The target is a bacterial acyl carrier protein.

Target sequence: MLSPCSKEQVHQAVAAWAGVSVDQVSVRTPLNGLGGKSWPEDAPSLISVLEELCGCNIPDVDYEIWEQVDEIDRYLGAD

Starting nanobody, numbered sequentially along the chain: DVQLVESGGGLVQPGGSLRLSCAASESVFSGQVMAWYRQGPGEQRELVAVIASSGIALYADSVKGRFTISRDNAKNMVYLLMSNLRPEDTAVYYCNRINVEPWGQGTQVTVSS

Predicted structure:
């Protein structure tokens, strides 16, 4: 029962992936272009971390269409 | 429940290297994403590096190319190899899961000429 991840944990992972401060990550922050990353092209490394962090499986077809950070939060049930 | 012990810190000259170690209990470590954080004087704790159980690693921009996070899943160990150290790397370094209480005591790294 280390599964439930929080919004803060998700945002910290996003910030690390993008190479930006967590203060630059908010619910409306676009994924494509953050820290020079391309979505979905650079996504697999973040997705792998999120899957382990939150104890879930995130298929390609689900994450490839995400545009903003809140879509990650909502998909993972992170608060 | 204190299940994290950081070690390997010390005083080092700029440009030097250190290897930090984190011994974690199986309950904290197994199957979990692990991370190193640091907290400098008067600063908030900040994420330095993350490592998934698979070995996939993510790094803060400030340390990318200089620090390497690694893990030994058989021994429940996480490591941070720090190279080309700078004075701004001076901090107490903590190992944990991502942003989860409780924290260990940390290990002090001081980079000073």
């Amino acid at each position: 029962m280390l599964s439930p991840c929080s919004k803060e944990q998700v945002h910290q992972a996003v910030a690390a992936w993008a190479g930006v401060s967590v203060d630059q990550v908010s619910v409306r922050t676009p994924l494509n272009g953050l820290g020079g990353k391309s979505w979905p092209e650079d996504a697999p490394s973040l997705i792998s971390v999120l899957e382990e962090l939150c104890g879930c499986n995130i298929p390609d077809v689900d994450y490839e269409i995400w545009e903003q950070v809140d879509e990650i939060d909502r998909y993972l049930g992170a608060d | 429940d204190v299940q994290l012990v950081e070690s390997g810190g010390g005083l080092v000259q700029p440009g030097g290297s250190l290897r930090l170690s984190c011994a974690a209990s199986e309950s904290v470590f197994s199957g979990q994403v692990m991370a190193w954080y640091r907290q400098g004087p008067g600063e908030q704790r900040e994420l330095v590096a993350v490592i998934a159980s698979s070995g996939i690693a993510l790094y803060a921009d400030s340390v990318k190319g200089r620090f390497t996070i690694s893990r030994d899943n058989a021994k429940n160990m996480v490591y941070l190899l720090m190279s080309n150290l700078r004075p701004e790397d001076t901090a107490v370094y903590y190992c944990n899961r991502i942003n989860v209480e409780p924290w260990g005591q940390g290990t002090q790294v001081t980079v000073s000429s």

All structures and outcomes here are computed predictions, and none has been confirmed by experiment.

Is a nanobody with G31I, V33I and S53A predicted to be better, worse or tied? Much worse, so the starting design remains the reference. In CDR1, G31 grazes target E52, and V33 rests against target V49, E52 and L53. In CDR2, S53 hydrogen-bonds to that same glutamate. The variant has no reliable placement, perhaps because the larger side chains crowd the site or alanine lacks serine's hydroxyl.

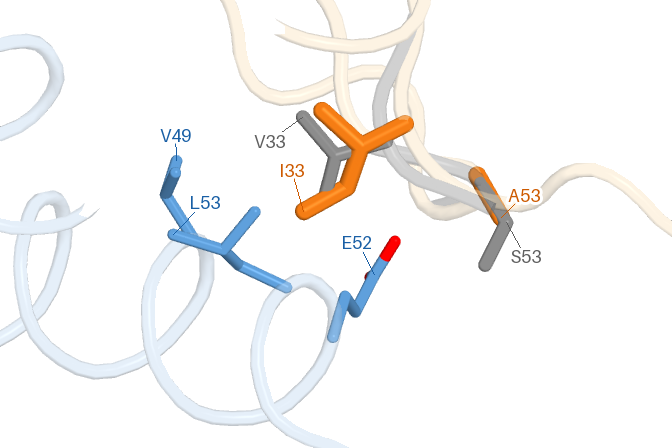
V33I and S53A beside target V49, E52 and L53, with old side chains in gray, new ones in orange and target residues in blue. Dashes in these pictures mark polar contacts in a single prediction; a bond that most other predictions lack is treated as absent in the text.

Are S54G and L58M together beneficial, detrimental or neutral? Detrimental, by prediction. Both lie in CDR2, where S54 only brushes target E52 and L58 covers target A16, W17 and V49. The variant's position is uncertain. Flexible methionine may fit that hydrophobic patch less well, or glycine may loosen the loop.

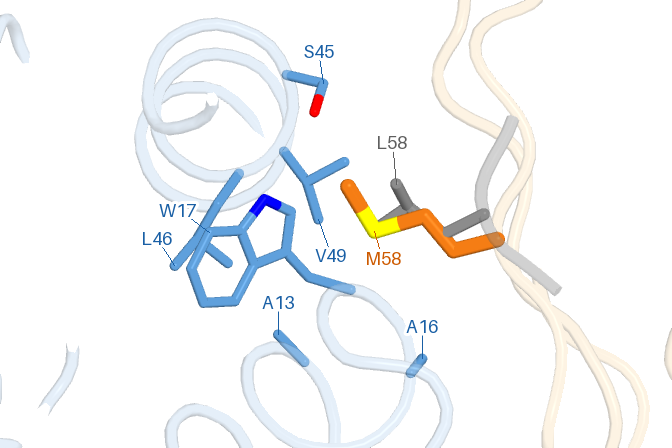
L58M near target A16, W17 and V49.

What do Q32N, I56N and N99D do to the interaction? They are predicted to loosen it, and the new contacts cannot be trusted. Q32 in CDR1 has no lasting contact, I56 in CDR2 leans on target S45, and N99 in CDR3 skims target E8, Q9 and Q12. Replacing isoleucine with polar asparagine could cost packing, but this step cannot separate the mutations.

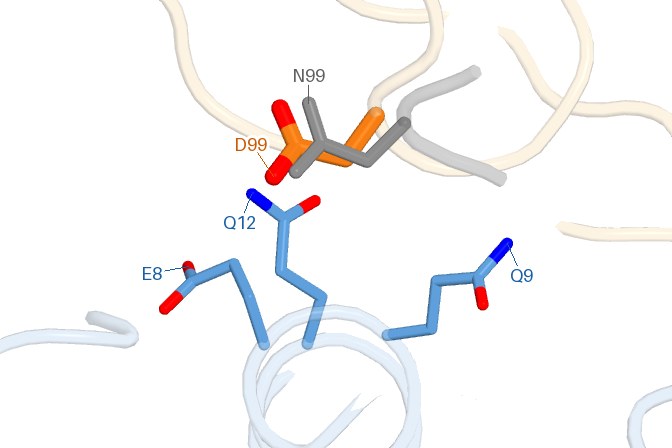
N99D near target E8, Q9 and Q12.

Is the Q32L and S54R variant worth pursuing? No, its predicted binding is much worse. Q32 stays clear of the target, and S54 lies at the edge of target E52. Arginine might seem a natural partner for that glutamate, yet no dependable complex emerges. The reference's contacts do not explain so large a loss.

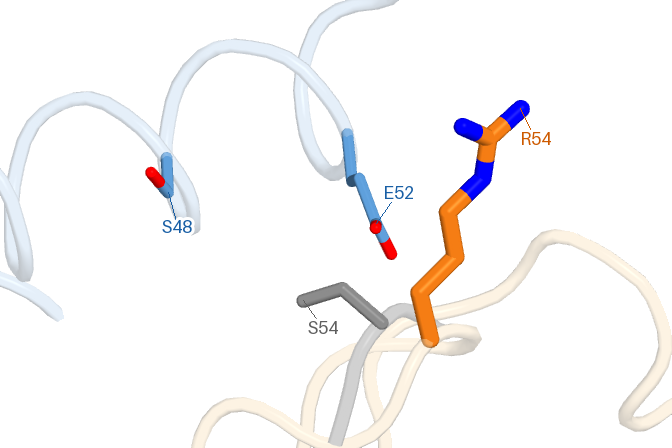
S54R near target S48 and E52.

Do L58P, Y59R and R97K weaken binding? Yes, in the prediction, which leaves the binding mode unresolved. Y59 in CDR2 grazes target A16 and G19, while R97 in CDR3 makes no regular contact. Proline would withdraw much of L58's cover over target A16, W17 and V49 and could distort the backbone, making it a plausible suspect.

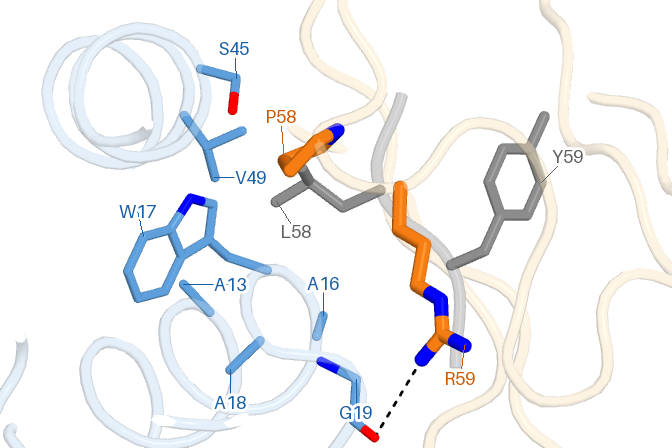
L58P and Y59R near target A16, W17, G19 and V49.

Would I98Y and N99L leave binding unaffected? No, predicted binding drops sharply. I98 anchors CDR3 with a backbone hydrogen bond to target Q9 and packing against target Q9 and L53, while N99 touches only lightly. The variant finds no settled position. Tyrosine may be too bulky, or leucine may be ill suited to the polar target residues E8, Q9 and Q12.

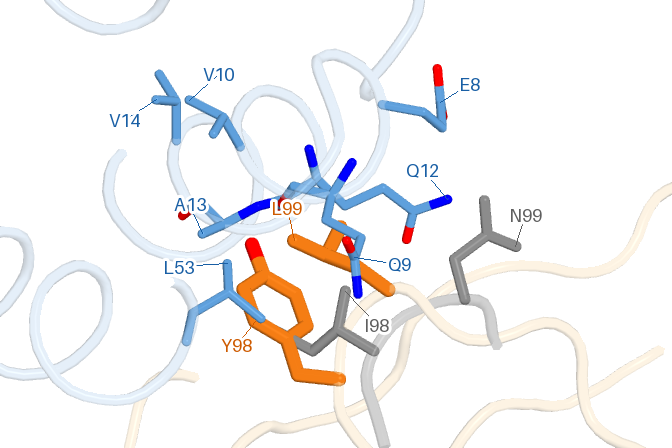
I98Y and N99L laid onto the reference pose, near target E8, Q9, Q12 and L53.

Do S27G, V50I and L58V make the design better, worse or about the same? Worse, as modelled, with no clear docking arrangement. S27 in CDR1 holds no contact, and V50 in CDR2 just reaches target A16 and V49. Valine is shorter than L58 and may cover less of the patch around target W17, though the other mutations could contribute.

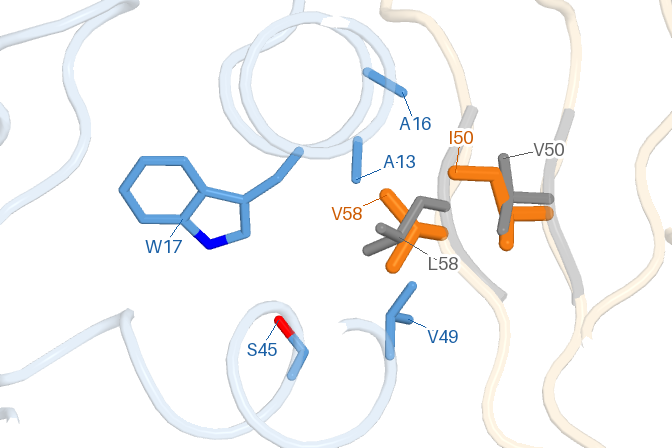
L58V and V50I near target A16, W17 and V49.

Which label fits S53N with I98L: beneficial, detrimental or neutral? The prediction is detrimental. N53 keeps the backbone hydrogen bond to target E52 but loses serine's side-chain bond. L98 still packs against target Q9 and L53 but loses the backbone bond to Q9. The binder gains hydrogen bonds from S54 to target E52 and from N99 to target E8, which apparently do not compensate.

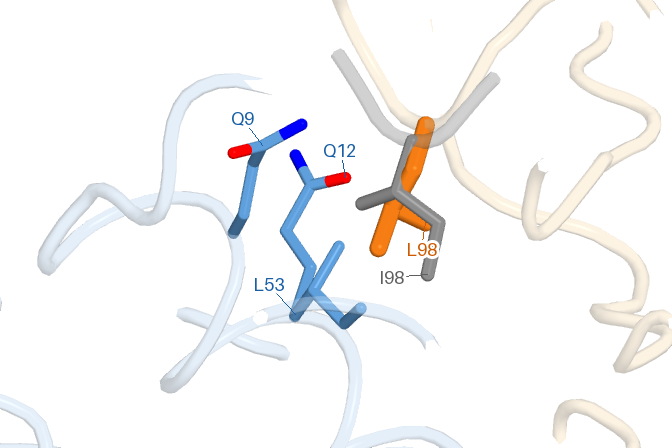
I98L beside target Q9, Q12 and L53.

How do G31R, A52H and L58M affect the interaction? They loosen it greatly in the model, and no convincing pose remains. G31 sits at the fringe of target E52, and A52 in CDR2 at the fringe of target V49 and E52. Such small residues may occupy spaces too tight for arginine and histidine. Methionine again replaces the leucine over target W17, so its own effect stays unknown.

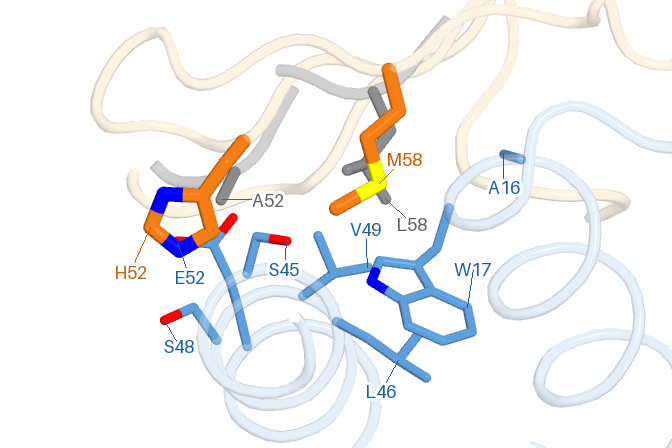
L58M and A52H near target A16, W17, V49 and E52.

Is the combination of V50I, I98H and V100L worth taking further? No, it is expected to bind much worse, and its placement is unclear. V50 grazes target A16 and V49, and V100 in CDR3 grazes target Q9. Histidine puts a polar ring where I98 meets target Q9 and L53. With the earlier tyrosine and leucine variants, this suggests that isoleucine's shape matters, though none was tried alone.

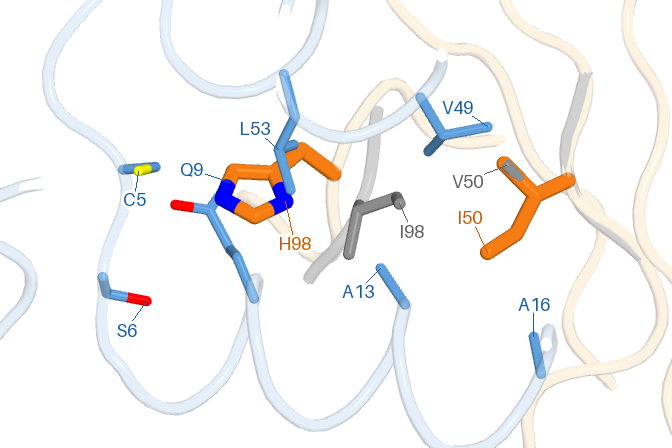
I98H and V50I laid onto the reference pose, near target Q9, A16, V49 and L53.

Do A52N and I56Y weaken binding? Yes, the predicted loss is large. A52 lies close to target V49 and E52, and I56 rests on target S45. Both mutations enlarge CDR2 side chains facing this target helix and may push it away, although the variant's structure is too uncertain to show a clash.

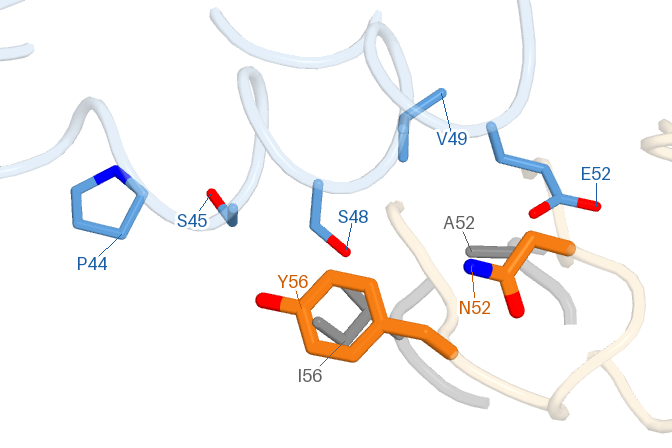
A52N and I56Y near target S45, V49 and E52.

Is it true that V33T and N99F leave binding unchanged? No, computed binding falls steeply, without a trustworthy pose. Threonine resembles valine in shape but brings a hydroxyl to the hydrophobic target residues V49 and L53. Phenylalanine sets a large nonpolar ring beside target E8, Q9 and Q12. Either mismatch could be responsible.

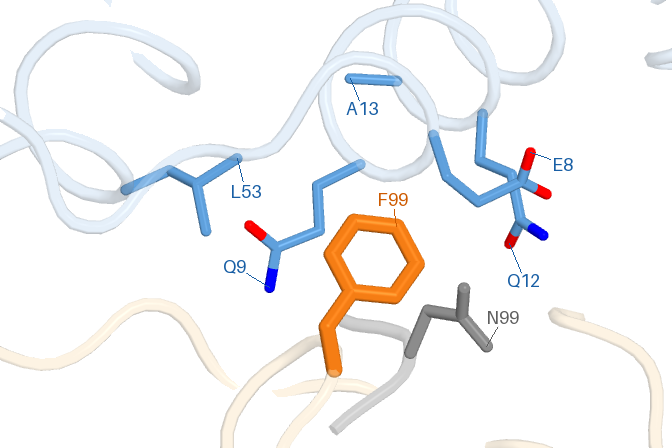
N99F near target E8, Q9 and Q12.

Is the S27D and L58F variant better, worse or tied? Better, by prediction, and it becomes the reference. Position 27 has no stable contact before or after. F58 keeps leucine's contacts with target A16, W17 and V49 and adds target S45 and L46. Its broad ring probably fills the patch more completely than leucine, methionine, proline or valine, though S27D may help indirectly. In the framework, D61 loses contact with target G19, and K64 is no longer near the like-charged target K37.

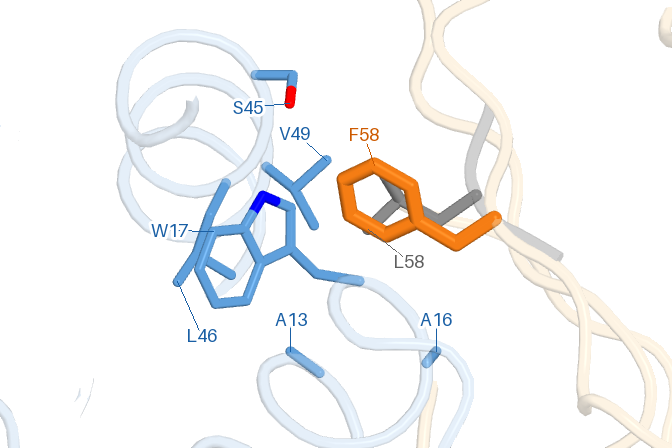
L58F among target A16, W17, S45, L46 and V49.

Are Q32N, S53T and N99D beneficial, detrimental or neutral? Strongly beneficial in the prediction, and all three join the reference. T53 keeps both backbone and side-chain hydrogen bonds to target E52 and adds packing, plausibly through its extra methyl. Position 32 only brushes that glutamate before and after. D99 now packs against target Q12, despite lying near the negative charge of target E8. Q32N and N99D fared worse with I56N on the starting design, so their effect may depend on the accompanying mutations.

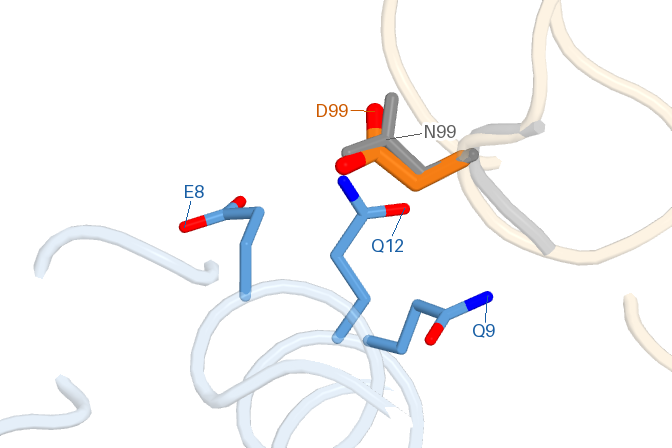
N99D beside target E8, Q9 and Q12.

What do A57T and V100R do to the interaction? They loosen it, according to the model, so the reference stands. Position 57 in CDR2 has no persistent contact as either residue. V100 grazes target Q9, and arginine adds only a glancing touch on target P4. These contacts do not account for the decline.

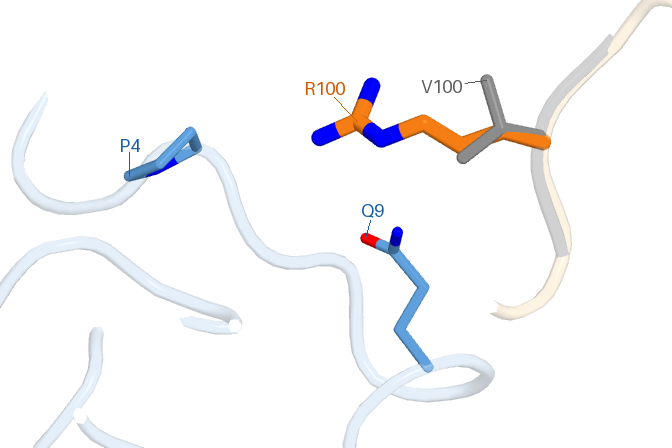
V100R near target P4 and Q9.

Are G31L and V33L worth pursuing? No, predicted binding is far worse, with no credible pose. G31 skims target E52, while V33 fits against target V49, E52 and L53. Leucine adds bulk at both sites. Every variant changing either position has fared much worse, which suggests little tolerance in this part of CDR1.

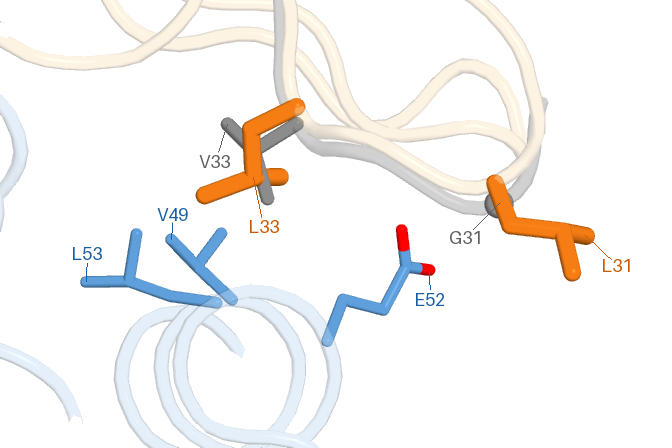
V33L and G31L near target V49, E52 and L53.

Do F29I, A57T and V100R weaken binding? No, they are predicted to strengthen it, and all three enter the reference. Positions 29 and 57 make no sustained contact before or after, and R100, like valine, grazes target Q9. The other two mutations fared worse without F29I, so this CDR1 change makes the difference here, presumably by shifting the loop. The binder's I56 gains packing on target V49, and D61 regains target G19, now with a backbone-to-backbone hydrogen bond. Meanwhile V33 loses target L53, and framework Y37 stops packing on target Q12 but keeps its hydrogen bond.

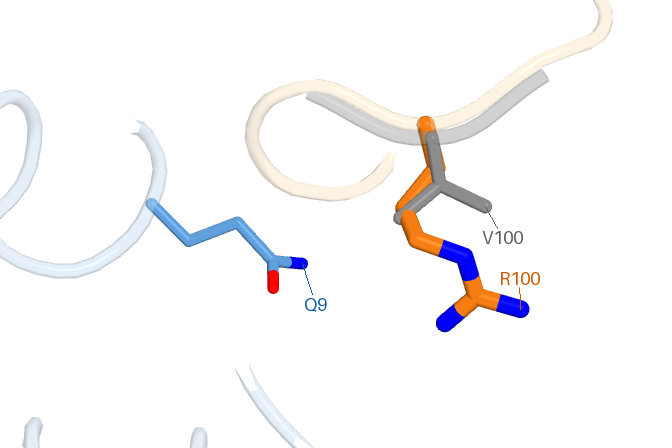
V100R near target Q9.

The best design overall carries S27D, F29I, Q32N, S53T, A57T, L58F, N99D and V100R. Its interface is modelled with confidence, and it is predicted to bind far better than the starting nanobody.

Final sequence: DVQLVESGGGLVQPGGSLRLSCAASEDVISGNVMAWYRQGPGEQRELVAVIATSGITFYADSVKGRFTISRDNAKNMVYLLMSNLRPEDTAVYYCNRIDREPWGQGTQVTVSS

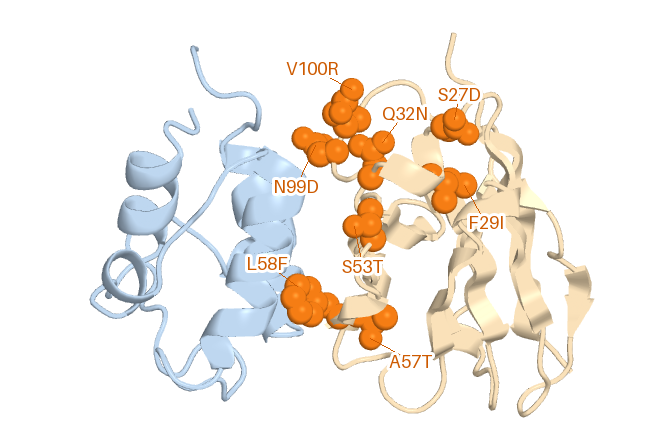
The final complex, with the target in pale blue, the binder in pale orange and side chains that differ from the start as orange spheres.

Against this target, the predictions favor nonpolar packing on its helices, supported by hydrogen bonds. Binder position 58 suits an aromatic ring spanning target A16, W17, S45, L46 and V49, with I56 alongside. Position 33 favors valine against target V49 and E52, and position 53 a small hydroxyl side chain bonded to that glutamate, threonine in the best design. Position 98 favors isoleucine, packed against target Q9, Q12 and L53 with its backbone bonded to Q9, and position 99 a small polar or acidic residue. Framework Y37 and D61 add hydrogen bonds to target Q12 and G19.

The predictions disfavor extra bulk at binder positions 31, 33 and 52, rings at 98, large hydrophobic residues at 99, and loss of the hydroxyl at 53. These preferences remain inferences, since the mutations came in groups, and F29I shows that a residue outside the interface can reverse a predicted outcome.